# Mutational analysis of a minibinder against antibiotic biosynthesis monooxygenase

The target was antibiotic biosynthesis monooxygenase from Gammaproteobacteria.

Target sequence: MSEITLQGYILVPEEDLAAVVAELPMHIALTLQESGCKAFEVTQDSGDARIFRVYEKFSNRSAFEAHQSRVEGSLWGSITANAERHYDISEGS

Starting binder sequence: MSRVRRRALYAAKRAARFVREARKRLKKIKNKKKRKKISYLLSRLEESAEMLKKMAESGDERAEMFLEQFIEMFENLQEYIRDKEAQ

Modelled complex:
């Protein structure tokens, strides 16, 4: 089974920034506890506060899909619903 | 890991103190929308600090990565909340 890597960024509407920043640590903590999560990093861009750069790695596609399903039902999922997502997803280590 | 554990527990304690003090100040804010916004942010920060503490106490190997991200978020929220309180 091949590792799944997601990297890119999200662009968050300015009115949602504080809520996203406030929920980000919990989102990271919950993701890091997921089975198969190998790496999970989210960093707010120093040049544009609306941009959060994302790097994720999961041991296989099943773990990645389980993560996506949990996010869809989470508080993070709801507060980032209006964010633009710009991701590259690749399979293979 | 003992160094990361101590740093994490210290950061969580600082955040908890900030939340307690900010909640005292919150009682004096008359604007309902501002009060609700700040209260929400403080609740999220408090829960995140408790998670950091739990990860550190359990010896979770991922605690260092989380700690660095938590510190950055905490400093950002401190500035934001204090700015909102001053408006």

All structures and binding outcomes reported here were computed, and none was measured experimentally.

## 1. Leu41Tyr/Arg44Glu

The Leu41Tyr/Arg44Glu mutant was predicted to bind far less avidly than the starting design, which remained the reference. In the binder's second helix, Leu41 had rested on target Ala18, while Arg44 lay against target Ala22 and formed a salt bridge with Glu23. The mutant could not be placed reliably. Reversing the charge opposite Glu23 was a plausible cause, although the bulkier tyrosine may have contributed.

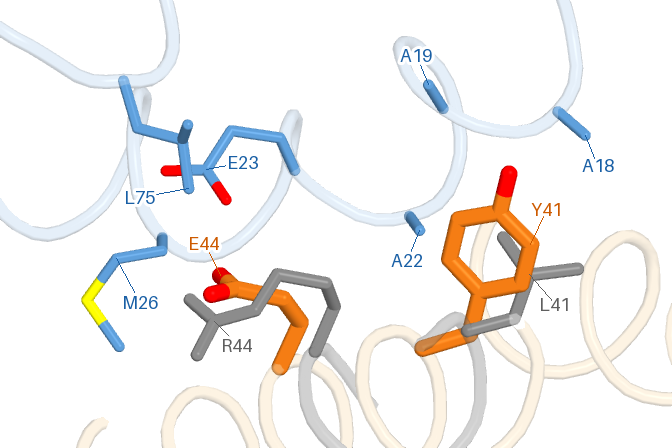
Leu41Tyr/Arg44Glu near target Ala18, Ala22 and Glu23, with old side chains in gray, new ones in orange and target residues in blue. Throughout, dashed lines are the polar contacts of just the one model drawn; the text goes by what most predictions agree on, which may be fewer bonds.

## 2. Lys37Met

With Lys37Met in place, predicted binding fell, and the mutation was dropped. Lys37, in the second helix, had only grazed target Glu15 and Ala18, and methionine made no lasting contact. A positive charge near Glu15 may have helped even without a salt bridge.

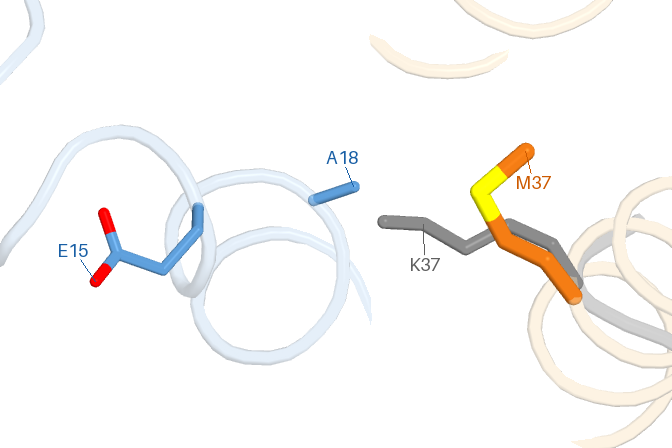
Lys37Met beside target Glu15 and Ala18.

## 3. Asp60His

Benchmarked against the reference, Asp60His ranked far higher for predicted binding and became the new reference. Asp60, in the loop between the second and third helices, had no persistent target contact, whereas histidine packed against target Gln33. Binder Met55 also reached Gln33, and Met65 reached target Ala39. Binder Tyr40 shifted from target Ala19 to Ala22, which binder Leu77 ceased to touch. The larger, mostly neutral ring appeared to extend the interface into the loop.

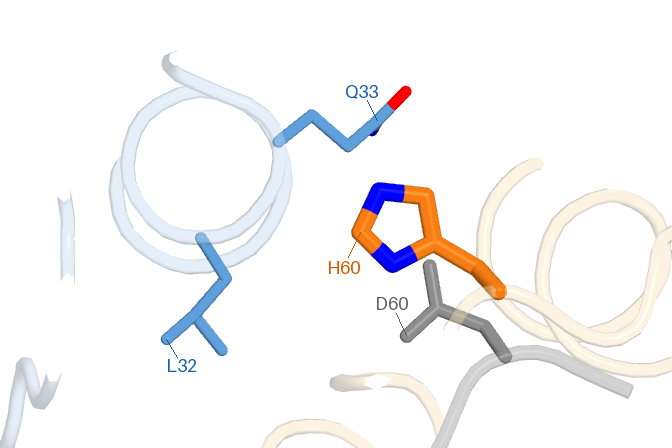
Asp60His beside target Leu32 and Gln33.

## 4. Glu47Arg/Gln69Arg

The Glu47Arg/Gln69Arg mutant was expected to bind far less avidly than the reference and was discarded. Glu47 had merely brushed target Met26, but Gln69, in the third helix, had packed against target Ile28 and Glu41 and hydrogen-bonded to the backbone of Phe40 and Val42. No dependable complex emerged. A glutamine amide can both donate and accept hydrogen bonds along a strand, whereas arginine only donates, making position 69 the likelier cause.

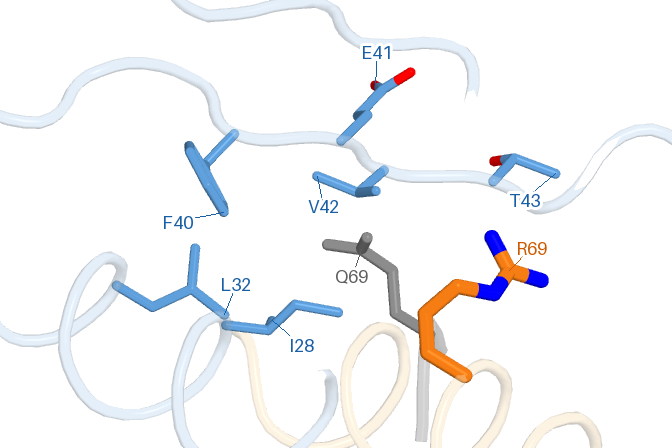
Gln69Arg near target Ile28, Phe40, Glu41 and Val42.

## 5. Arg44Tyr/Glu47Thr

With Arg44Tyr/Glu47Thr, computed binding fell steeply, and the reference was kept. The mutant's position on the target was uncertain. Tyrosine could not reproduce the salt bridge to target Glu23, while threonine replaced a residue that scarcely met target Met26, so suspicion rested mainly on position 44.

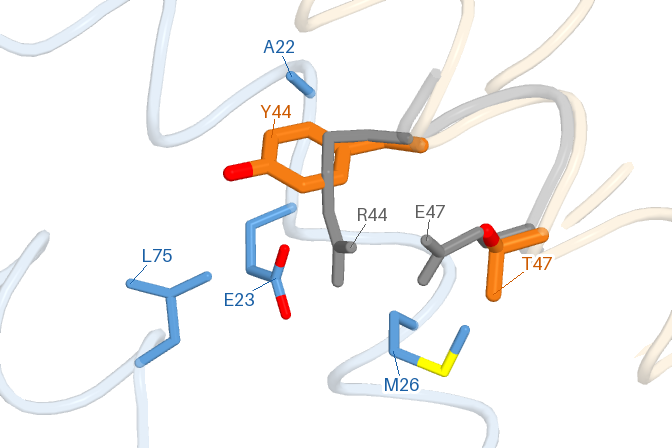
Arg44Tyr/Glu47Thr laid onto the earlier design's pose, near target Ala22, Glu23 and Met26.

## 6. Ser48Gly/Phe66Ile

Against the reference, Ser48Gly/Phe66Ile ranked lower for predicted binding and was not retained. Ser48 had packed on target Pro25, which glycine hardly reached. Phe66, in the third helix, had covered target Pro25, Ile28, Ala29 and Leu32, whereas isoleucine held only Ile28 and Leu32. The second helix made some new contacts, but binder His60 lost target Gln33. Both smaller residues probably left the surface around Pro25 underfilled.

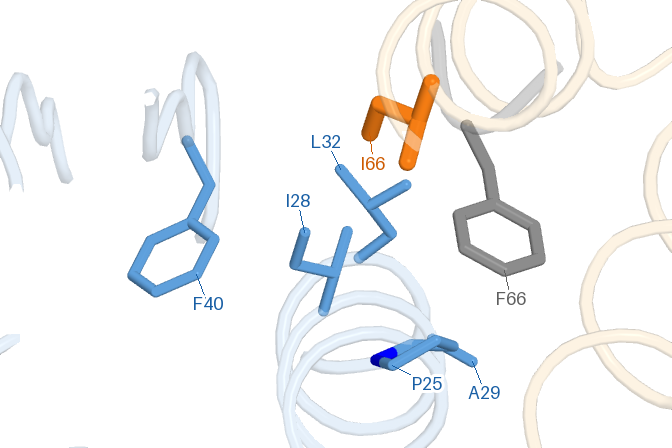
Phe66Ile over target Pro25, Ile28, Ala29 and Leu32.

## 7. Arg44Pro/Glu47Gln

The Arg44Pro/Glu47Gln binder was predicted to associate far less avidly than the reference and was set aside. No reliable binding mode was found. Glutamine was a conservative change at a peripheral position, but proline removed the charge facing target Glu23 and, lacking a backbone amide hydrogen, may also have distorted the second helix.

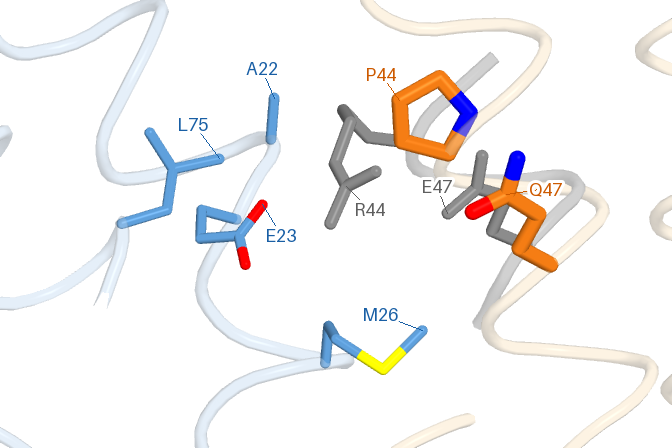
Arg44Pro/Glu47Gln laid onto the earlier design's pose, near target Ala22, Glu23 and Met26.

## 8. Arg44Tyr

With Arg44Tyr alone, predicted binding dropped sharply, leaving the reference unchanged. Again no credible complex formed, so this mutation sufficed for the loss seen in mutant 5. Arginine could lay its aliphatic stem on target Ala22 while pairing its charged tip with Glu23, a combination that a neutral ring apparently could not replace.

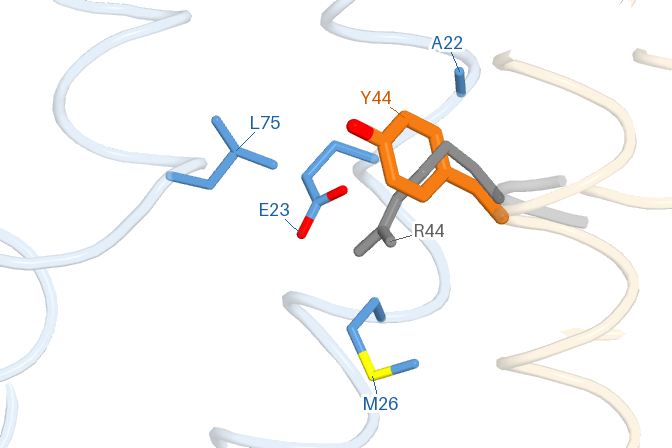
Arg44Tyr laid onto the earlier design's pose, near target Ala22 and Glu23.

## 9. Met65Ile/Glu72Lys

Compared with the reference, Met65Ile/Glu72Lys ranked far lower for predicted binding and was rejected. Met65, in the third helix, had spanned target Leu32 and Ala39, whereas isoleucine only skimmed Leu32. Binder Arg62 also lost its contact with target Cys37 and its hydrogen bond to the Glu34 backbone. The shorter, branched side chain may have lacked reach. Neither residue at position 72 steadily touched the target, although an effect of the charge reversal could not be excluded.

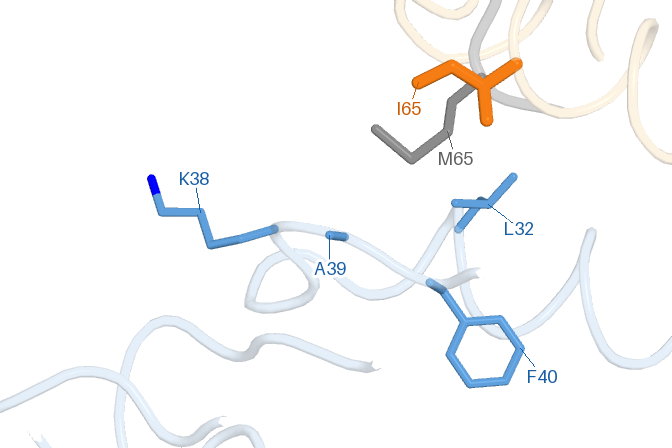
Met65Ile near target Leu32 and Ala39.

## 10. Leu41Val/Gln69Leu

The Leu41Val/Gln69Leu mutant was expected to bind far less avidly than the reference and was not pursued. Its docking was unresolved. Valine shortened a side chain that had rested on target Ala22, and leucine, although close to glutamine in size, could not hydrogen-bond to the backbone of target Phe40 and Val42. As in mutant 4, losing the amide was a plausible but unisolated cause.

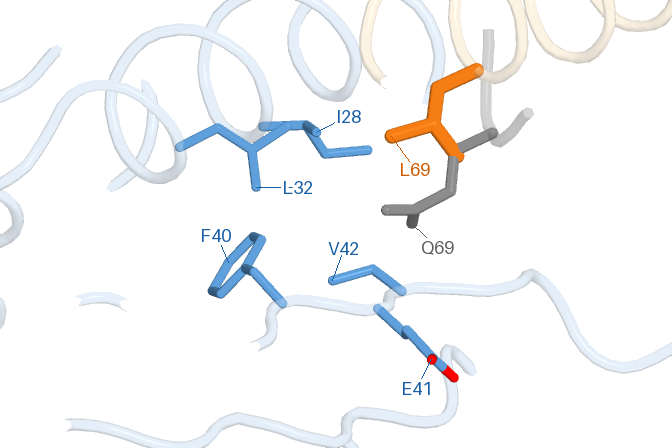
Gln69Leu near target Ile28, Phe40 and Val42.

## 11. Phe66His

With Phe66His in place, modelled binding fell markedly, and the reference stood. The mutant had no well-defined position on the target. Histidine kept a flat ring but was smaller and more polar, which probably suited the nonpolar patch of target Pro25, Ile28, Ala29 and Leu32 poorly.

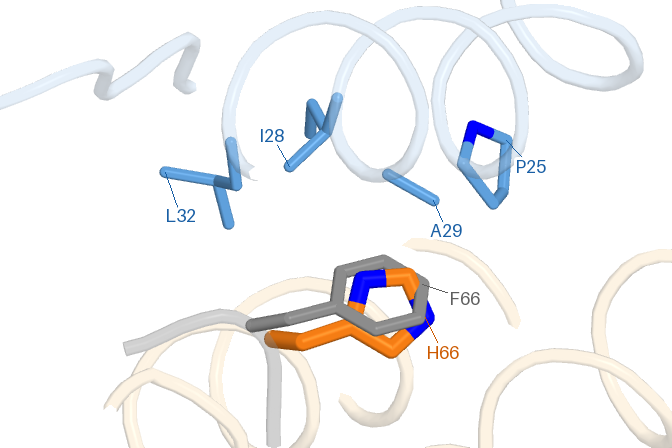
Phe66His over target Pro25, Ile28, Ala29 and Leu32.

## 12. Tyr40Ile/Met65Ile

Benchmarked against the reference, Tyr40Ile/Met65Ile ranked far lower for predicted binding and was discarded. Tyr40 had contacted target Ala22, and Met65 target Leu32 and Ala39, but the mutant gave no trustworthy complex. Both mutations shortened contacting side chains. The result echoed mutant 9 without isolating Met65Ile.

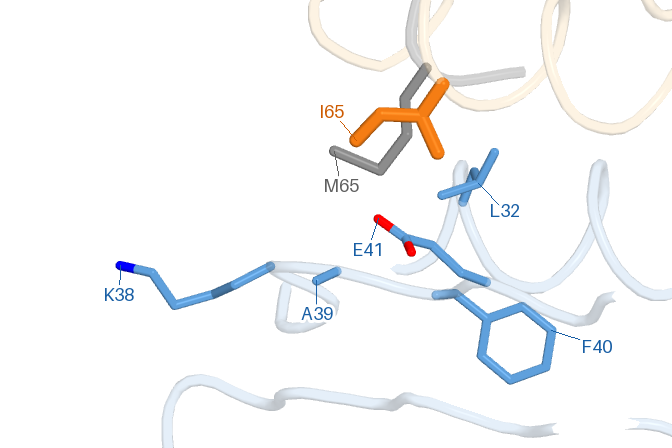
Met65Ile near target Leu32, Ala39 and Phe40.

## 13. Glu47Leu/Phe66Leu

The Glu47Leu/Phe66Leu mutant was predicted to bind far less avidly than the reference and was dropped. Leu47, like the glutamate, only brushed target Met26. Leu66 kept target Ile28 and Ala29 but lost Pro25 and Leu32, and binder Tyr40 and Leu41 both left target Ala22. Together with mutants 6 and 11, this suggested that position 66 needed breadth as well as hydrophobicity.

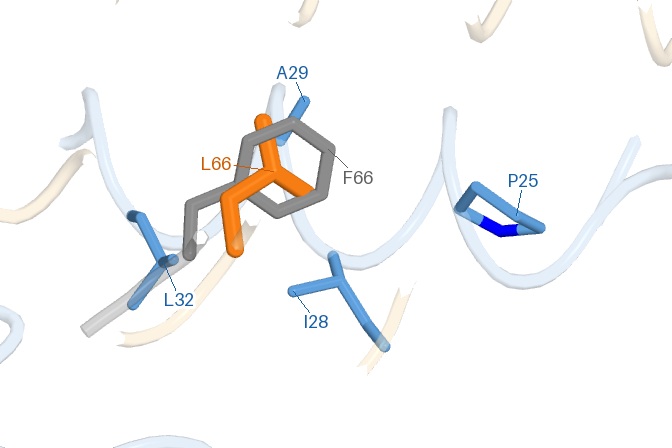
Phe66Leu over target Pro25, Ile28, Ala29 and Leu32.

## 14. Arg44Thr/Leu77Phe

With Arg44Thr/Leu77Phe, predicted binding declined steeply, and neither mutation was kept. No bound arrangement could be assigned with confidence. Like every other replacement of Arg44, threonine could not form the salt bridge to target Glu23. Phenylalanine may have crowded target Val21, where Leu77 had packed, but its separate effect was unknown.

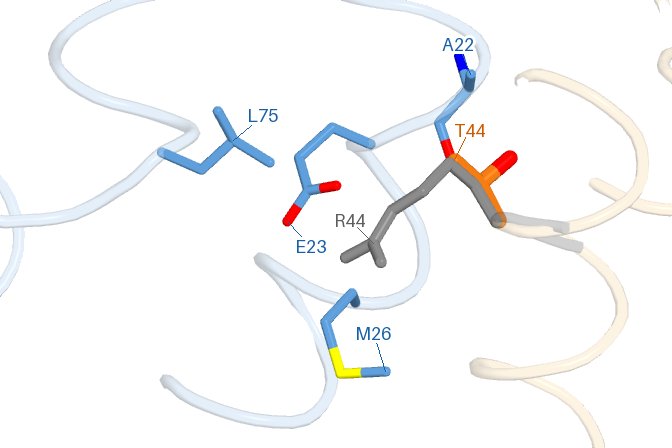
Arg44Thr laid onto the earlier design's pose, near target Ala22 and Glu23.

## 15. Arg62Lys/Tyr80Ile

Against the reference, Arg62Lys/Tyr80Ile ranked higher for predicted binding and replaced it. Lysine preserved the hydrogen bonds to the backbone of target Leu32 and Cys37 but gave up the one to Glu34. Farther along the third helix, Ile80 packed on target Val21, whereas tyrosine had rested on Ala18. Binder Asn76 gained a hydrogen bond to target Gln44 and Leu77 regained target Ala22, although binder Tyr40, Met65 and Phe66 each lost a contact. The compact isoleucine may have let the helix sit closer, but neither mutation was tested alone.

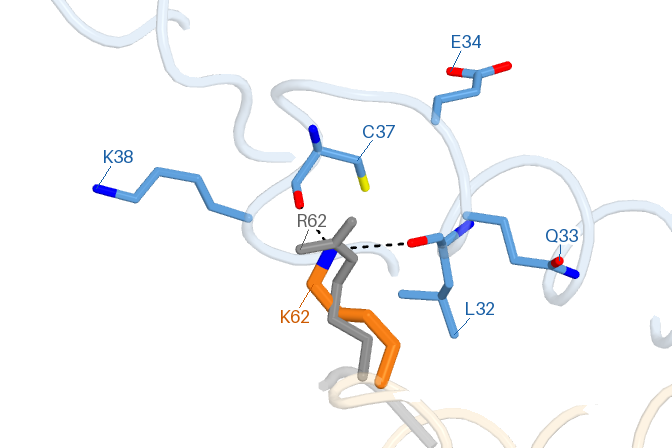
Arg62Lys near target Leu32, Glu34 and Cys37.

## 16. Met65Gln/Met73Ile

The Met65Gln/Met73Ile mutant was expected to bind more avidly than the reference and was adopted. Gln65 kept the contact with target Leu32 and added a hydrogen bond to the Phe40 backbone. Ile73 retained target Leu24 and Pro25 but lost Ile28, while binder Ile80 additionally reached target Ala18. Unlike isoleucine at position 65, glutamine offered methionine-like reach with a polar tip. This may have explained the gain, though Ile73 could have shared the credit.

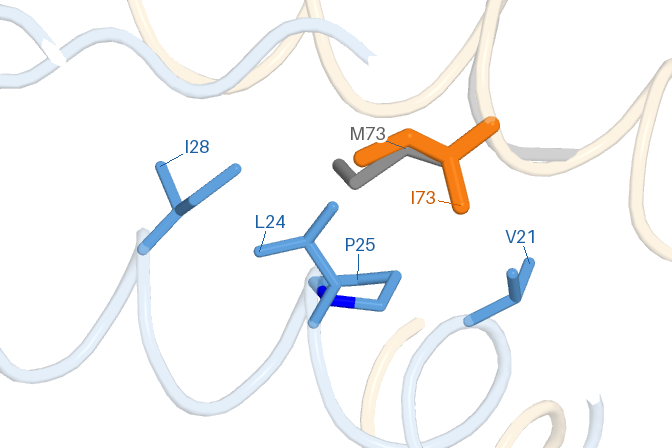
Met73Ile near target Leu24, Pro25 and Ile28.

## The final design and the preferences of the target

The best design carried Asp60His/Arg62Lys/Met65Gln/Met73Ile/Tyr80Ile. It had a confidently modelled interface and was predicted to bind far better than the starting design.

Final binder sequence: MSRVRRRALYAAKRAARFVREARKRLKKIKNKKKRKKISYLLSRLEESAEMLKKMAESGHEKAEQFLEQFIEIFENLQEIIRDKEAQ

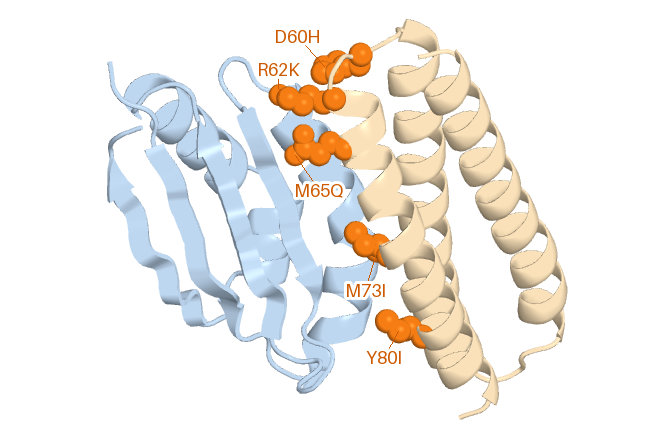
The final complex, with the target in pale blue, the binder in pale orange and side chains differing from the start as orange spheres.

The predictions favored nonpolar coverage of the target's helical face from Ala18 to Leu32. A broad aromatic ring at binder position 66 covered target Pro25, Ile28 and Ala29, supported by aliphatic residues at binder positions 41, 73, 77 and 80 and by Ser48, Met51 and Met55.

Around this core, they favored arginine at binder position 44 for target Glu23, histidine at 60 for Gln33, and lysine at 62 for the Cys37 backbone. Glutamines at binder positions 65 and 69 hydrogen-bonded to the target strand backbone at Phe40 and, for Gln69, Val42, while binder Asn76 met target Gln44.

Single mutations argued against replacing binder Arg44 with a neutral ring, making position 66 polar, or exchanging Lys37 for methionine. Paired mutations argued, less directly, against other replacements of Arg44, smaller aliphatic residues at 66, isoleucine at 65 and loss of the amide at 69.